Interviewer: The target is a TetR/AcrR family transcriptional regulator from Lactobacillus sp.

Target sequence: MQVNSVEKLFEKTLAESDLSIKQQRVLKTSLELFSTQGFDRTTSSEIAARAGVAEGTVFKQFKTKQGILNAILQPFIVQVVPMAFEEFFQEVKVNTFANFETFITYLIKDRMTFAMENQRQIKIFIQEIIRNPQLIELVGDRWQLLIQGNLSRIFDRFKQNGEIIAWSTSRIMQYMASTMMGYVMPRIIMETDQSFDIDQASQEAVAFLMRGLAPSN

Starting minibinder: GKEDRKLLLEFLKAFLEGELAFLRKLKGDEDARHARPYIENNIRRIRADIKQVEEELAEIDAEENQ

Predicted complex (target, then binder):
């Protein structure tokens, strides 16, 4: 089951903004170009031409190519990421999972699939977030909200049922995130022509997590 | 560009080295003793990825000298 793509969520965010149609088209075009050919290789003239607008009109609002990227990234971090998590939790019906293994099998495969389907967009976002202390701060703020939210309730239920070790939510999430990211992050960043087998990677990650999160007794 | 590629690879190397440190600490954790064979497999995989990242960084450095 697919959660909405980064591009689809971004389009929803733009449609609700006070940006003009031309400005929205510039941001959508820029995200596509940055994702496919990279930020450095994309020129402002190319963005304007592809978006069907005059170059001067584009840069009156955004000033620079970096300004365009910031205009994409800031609502992505502030609005799009929370929307993706809300949609995920609406799809996850906690009471429909028989046990923790079934839950984490779904969660890991769903998140790996999301990462691989959006890998080009994720790569450029990682690149720009690690360059920019303001974006790093925004990401950290959103991570804290995630830890304090619905996942804590889900893990508390499984801890109460004796299905997982009684660690803090933060520690459980670190263990899970580290495991999943160890599979997908090299694939996203390194150039390779080998296909990524999501079924195999998710099964291996789940097997590891079931052992690592097992109750002490 | 080449600078962006190097930045991403250096970030990935640091991330993988952090993963390796975490797994080594977990290997000694009695609470995770049941996962030790899986921990060792993950350490092997991560070391291979680190080696591949280092090879790509070396290729970039060689191109800078041309």
């Amino acid at each position: 089951m697919q959660v909405n793509s980064v591009e689809k969520l971004f389009e929803k965010t733009l449609a609700e903004s006070d940006l003009s149609i031309k400005q929205q088209r510039v941001l959508k075009t820029s995200l596509e170009l940055f994702s496919t050919q990279g930020f450095d290789r994309t020129t402002s003239s190319e963005i304007a031409a592809r978006a069907g607008v005059a170059e001067g009109t584009v840069f009156k609002q955004f000033k620079t190519k970096q300004g365009i990227l910031n205009a994409i990234l800031q609502p992505f971090i502030v609005q799009v990421v929370p929307m993706a998590f809300e949609e995920f939790f609406q799809e996850v019906k906690v009471n429909t999972f028989a046990n923790f293994e079934t839950f984490i099998t779904y969660l890991i495969k769903d998140r790996m699939t999301f990462a691989m389907e959006n890998q080009r967009q994720i790569k450029i976002f990682i690149q720009e977030i690690i360059r920019n202390p303001q974006l790093i701060e925004l990401v950290g703020d959103r991570w804290q909200l995630l830890i304090q939210g619905n996942l804590s309730r889900i893990f508390d239920r499984f801890k109460q049922n004796g299905e997982i070790i009684a660690w803090s939510t933060s520690r459980i999430m670190q263990y899970m995130a580290s495991t999943m990211m160890g599979y997908v992050m090299p694939r996203i960043i390194m150039e390779t022509d080998q296909s990524f087998d999501i079924d195999q990677a998710s099964q291996e990650a789940v097997a590891f997590l079931m052992r690592g999160l097992a109750p002490s007794n | 560009g080449k600078e962006d590629r190097k930045l991403l690879l250096e970030f990935l190397k640091a991330f993988l080295e952090g993963e390796l440190a975490f797994l080594r600490k977990l290997k000694g954790d009695e609470d995770a003793r049941h996962a030790r064979p899986y921990i060792e497999n993950n350490i092997r995989r991560i070391r291979a990825d680190i080696k591949q990242v280092e090879e790509e960084l070396a290729e970039i450095d060689a191109e800078e000298n041309q």

Designer: Every structure and every shift in binding here is predicted, not measured.

Interviewer: The first trial is L16F, in the binder's first helix, where Leu16 only grazes target Pro186. Would it strengthen the grip?

Designer: No, the predicted grip weakens. Phe16 rests against target Gly182 and Pro186, but binder Arg5 loses its contacts. The bulkier ring may disturb how the helix sits.

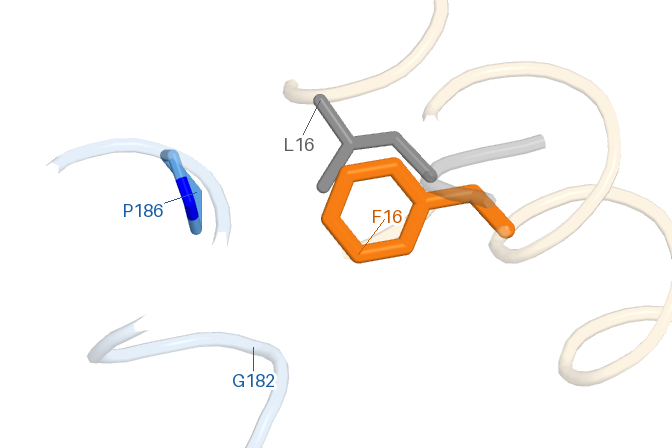
L16F near target Gly182 and Pro186, with the old side chain gray, the new one orange and target residues blue. Here and below, any dashes link polar atoms that lie close in one sampled model; the description keeps to bonds found in a majority of the models.

Interviewer: Binder Glu10, in the same helix, has no lasting target contact. Does E10R strengthen or weaken the complex?

Designer: Neither, in the prediction. Arg10 finds no steady partner either, which probably explains why reversing the charge matters little.

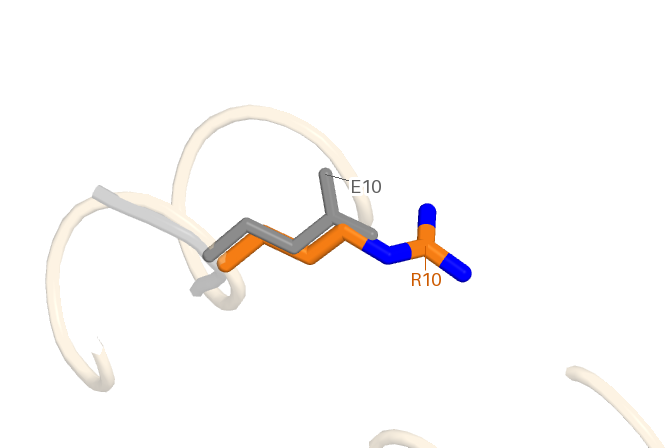
E10R, with no target residue close enough to draw.

Interviewer: In the second helix, Arg45 hydrogen-bonds to the target's Gly182 backbone and lies against Tyr183. What happens with R45F?

Designer: Predicted binding decreases. Phe45 keeps neither contact, suggesting that a rigid ring cannot replace arginine's reach and hydrogen-bonding tip.

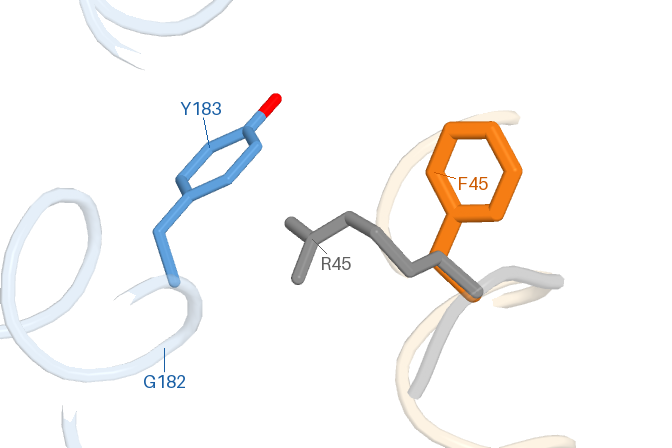
R45F beside target Gly182 and Tyr183.

Interviewer: Nearby, binder Asn42 brushes target Tyr183 and Phe208. Weaker or stronger with N42S?

Designer: Weaker, as modelled. The shorter serine only skims Tyr183, though such faint contacts hardly explain the loss.

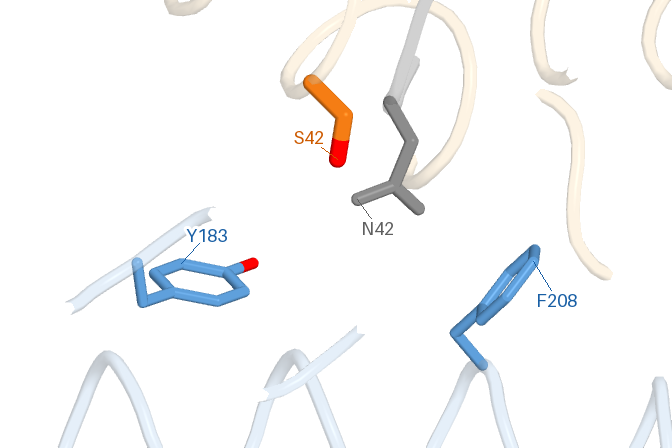
N42S near target Tyr183 and Phe208.

Interviewer: Leu8, in the first helix, sits against target Lys123 and Gln127. Is L8I an improvement?

Designer: No, a predicted regression. Ile8 meets target Ile126, Gln127 and Ile189, but binder Asp4 loses its hydrogen bond to Gln127, and binder Phe11 leaves Ile189. Branching nearer the backbone may unsettle these neighbours.

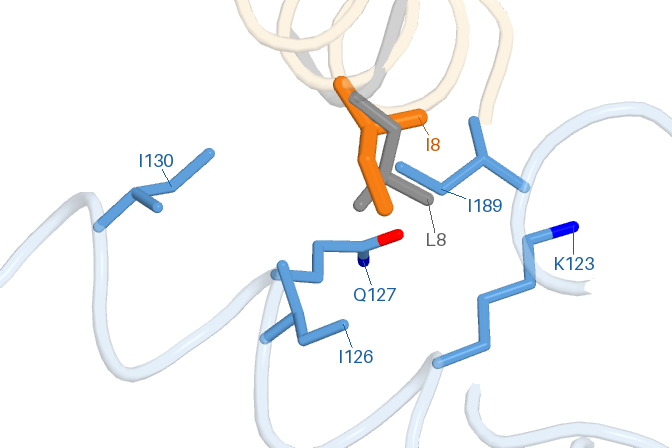
L8I among target Lys123, Ile126, Gln127, Ile130 and Ile189.

Interviewer: Next door, Leu9 lightly touches target Ile189 and Met190. Would L9Y tighten the grip?

Designer: No, computed binding stays roughly where it is. Tyrosine presses more fully on both, while binder Arg5 loses its hold on them, so the effects may cancel.

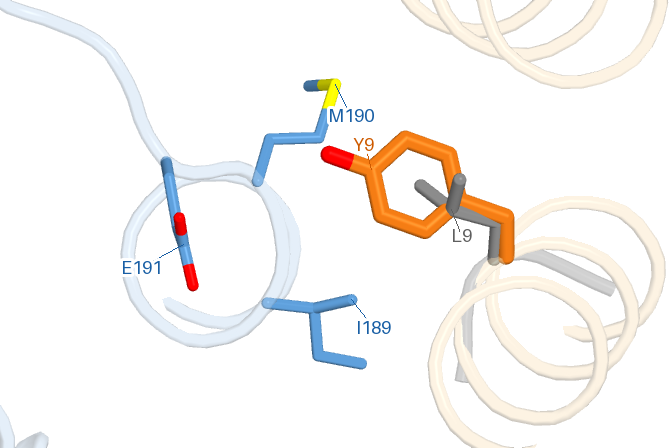
L9Y beside target Ile189, Met190 and Glu191.

Interviewer: Arg5 itself hydrogen-bonds to the target's Ile189 backbone and touches Met190, close to the target's similarly positive Lys123. Does R5M strengthen or weaken the complex?

Designer: It is predicted to do neither. Met5 leans on Ile189. Relief from charge repulsion may be offset by losing the hydrogen bond.

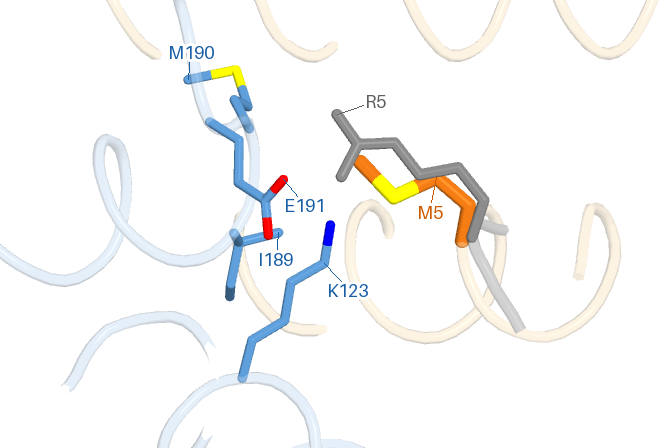
R5M near target Lys123, Ile189, Met190 and Glu191.

Interviewer: Ile39, in the second helix, contacts target Phe208. What happens to binding with I39F?

Designer: It stays put in the model. Phe39 meets target Tyr175 instead, and the binder shifts, its Asp4 trading target Gln127 for a salt bridge with Lys123. The new arrangement seems an even exchange.

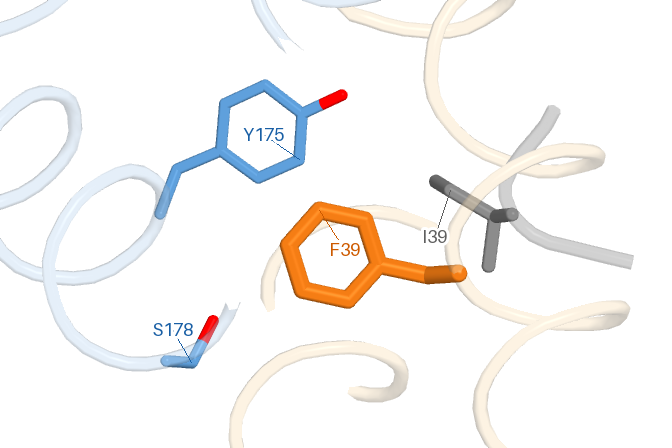
I39F near target Tyr175 and Ser178, with the old binder laid onto the new pose.

Interviewer: Glu19, within the first helix, rests on target Ser178. Weaker or stronger with E19P?

Designer: Far weaker by prediction, and the binder cannot be placed reliably on the target. Proline lacks the backbone hydrogen-bond donor a helix needs, so it probably distorts this one.

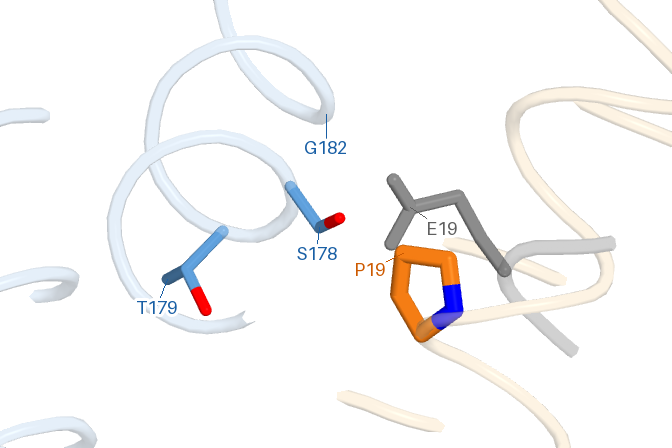
E19P with target Ser178, Thr179 and Gly182.

Interviewer: Back to binder Arg5, beside target Lys123, Ile189 and Met190. Does R5Q improve on the starting design, still our reference?

Designer: Yes, a predicted improvement, and it becomes the reference. Gln5 keeps the bond to the Ile189 backbone, hydrogen-bonds to Lys123 and touches target Glu191. Binder Glu56 also gains contacts with Met190 and Glu191. A neutral amide plausibly removes repulsion while preserving hydrogen bonding, which methionine cannot.

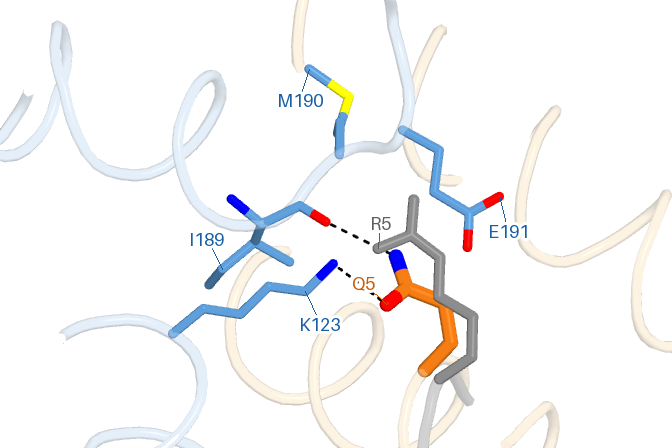
R5Q among target Lys123, Ile189, Met190 and Glu191.

Interviewer: In this reference, Asp49 in the second helix touches target Pro186 and forms a salt bridge with Arg187. Would D49M strengthen the grip?

Designer: No, it is expected to weaken it. Met49 only grazes target Gly182 and Pro186, and binder Arg45 loses its bond to Gly182. Losing those polar links is a likely cause.

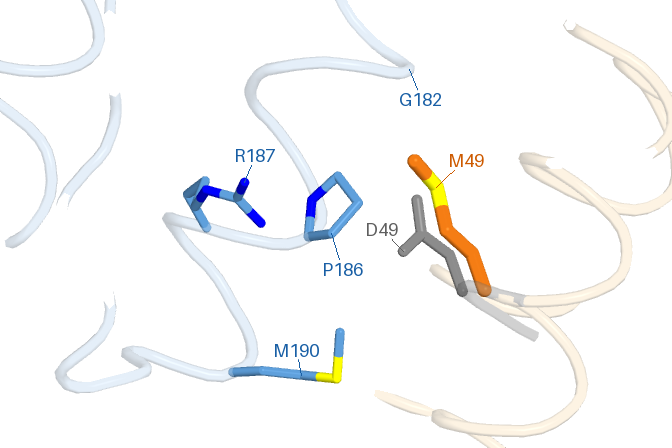
D49M near target Gly182, Pro186, Arg187 and Met190.

Interviewer: Phe22, late in the first helix, lies against target Tyr175. Does F22W strengthen or weaken the complex?

Designer: It strengthens the modelled complex, so the reference now carries R5Q and F22W. Trp22 spans target Tyr175, Ser178 and Phe208, while Asp31 in the binder's loop gains contact with target Trp167 and a salt bridge with Arg171. The larger ring probably fills space that phenylalanine leaves open.

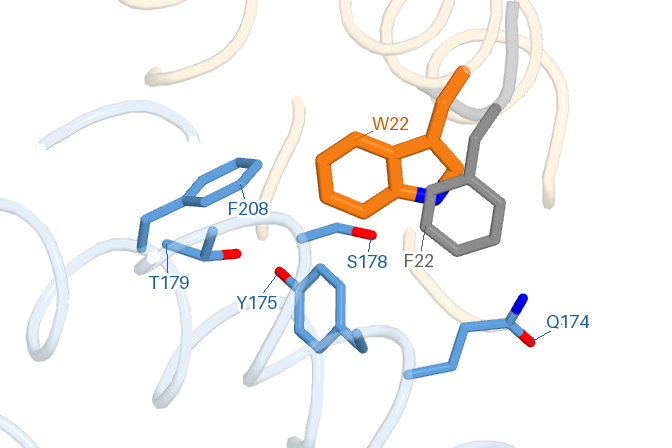
F22W among target Gln174, Tyr175, Ser178, Thr179 and Phe208.

Interviewer: Early in that helix, Asp4 hydrogen-bonds to target Gln127 and pairs with Arg131, near the target's negative Asp40. What does D4E do to binding?

Designer: Predicted binding holds steady. Glu4 loses the hydrogen bond but still touches Gln127, pairs with Arg131 and sits near Asp40. Charge may matter more here than length.

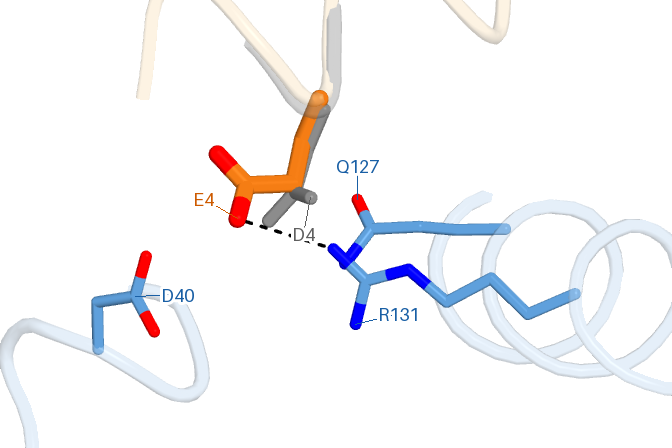
D4E near target Asp40, Gln127 and Arg131.

Interviewer: Binder Gln5 bonds to target Lys123 and Ile189 and touches Glu191. Weaker or stronger with the reversal, Q5R?

Designer: Neither, as computed, although Arg5 now has no steady target contact. The contacts don't readily explain that, and glutamine's advantage may depend on the rest of the design. The reference keeps Gln5.

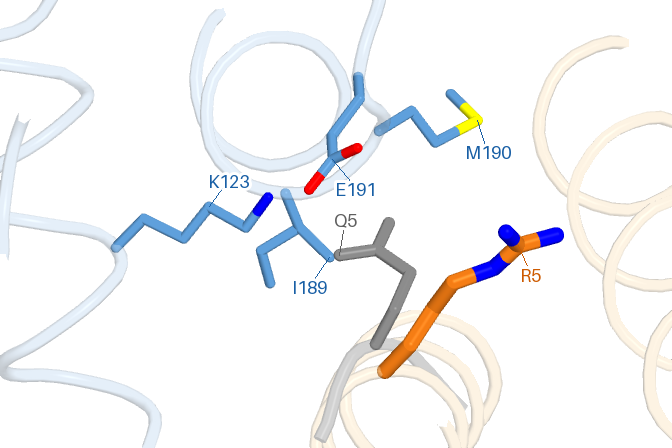
Q5R near target Lys123, Ile189, Met190 and Glu191.

Interviewer: Phe15, midway along the first helix, nestles against target Met181 and Met185. Is F15W an improvement?

Designer: No, the prediction is a regression. Trp15 keeps both and adds target Gly182, but binder Leu8 loses target Ile189, and binder Asp31 loses target Trp167 and Arg171. The extra bulk may nudge the binder out of position.

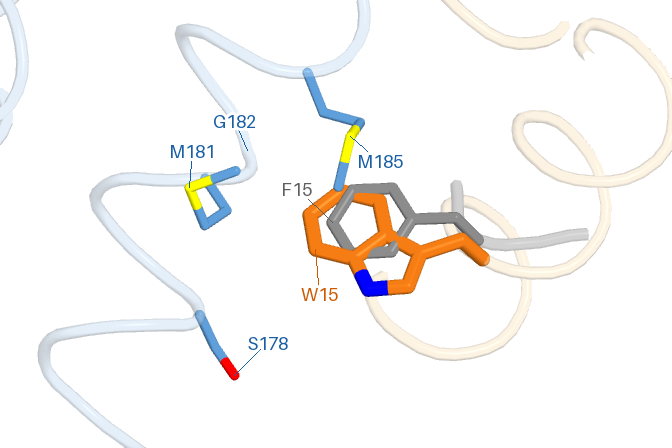
F15W beside target Ser178, Met181, Gly182 and Met185.

Interviewer: Leu7, in the same helix, contacts target Ile130 and Arg131. Would L7F strengthen the hold?

Designer: No, predicted binding is about the same. Phe7 has the same partners, so the ring apparently adds little.

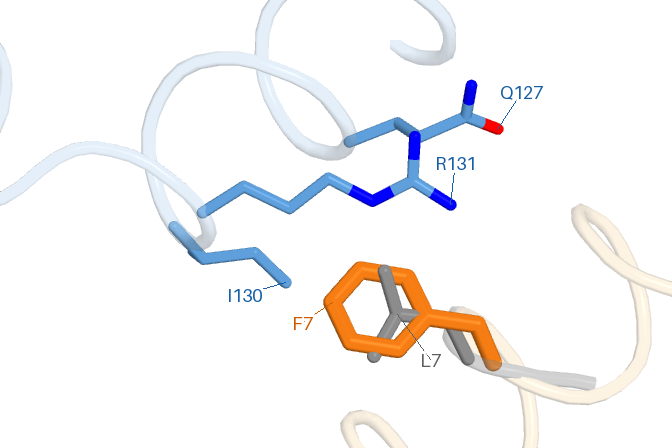
L7F near target Gln127, Ile130 and Arg131.

Interviewer: Binder Arg45 still bonds to the target's Gly182 backbone and lies along Tyr183. Does R45M strengthen or weaken the complex?

Designer: It weakens the predicted complex. Met45 keeps Tyr183 but cannot donate the hydrogen bond. Together with R45F, this suggests that arginine's polar tip matters.

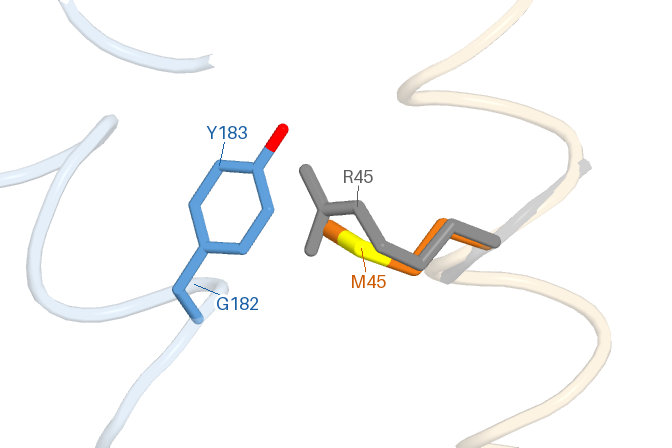
R45M beside target Gly182 and Tyr183.

Interviewer: Which design is best overall?

Designer: The one carrying the changes R5Q and F22W. It is predicted to bind far better than the start, with a confidently modelled interface.

Final sequence: GKEDQKLLLEFLKAFLEGELAWLRKLKGDEDARHARPYIENNIRRIRADIKQVEEELAEIDAEENQ

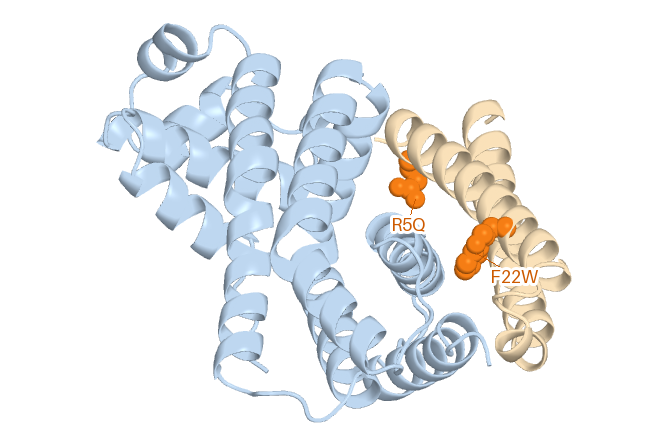
The final complex, with the target pale blue, the binder pale orange and the R5Q and F22W side chains as orange spheres.

Interviewer: What does this target want from a binder?

Designer: The predictions favor a closely fitted hydrophobic face on the first helix. Binder Leu8, Phe11, Leu12 and Phe15 cover the target's Ile126, Ile130, Met181, Met185, Pro186 and Ile189, while a large aromatic at binder position 22 reaches target Tyr175 and Phe208.

Around that face, they favor polar side chains: arginine at 45 for the target's Gly182 backbone, aspartate at 49 near target Arg187, and asparagine over serine at 42. Either acid at 4 can pair with target Arg131. Glutamine at 5 suits target Lys123, though its advantage is not evident once binder Trp22 is present.

They argue against proline at 19, bigger rings at 15 or 16, isoleucine at 8, and hydrophobic replacements at 45 or 49. Aromatics at 7, 9 and 39 bring no predicted gain. Extra bulk seems to help only where it adds contact without dislodging the rest of the interface.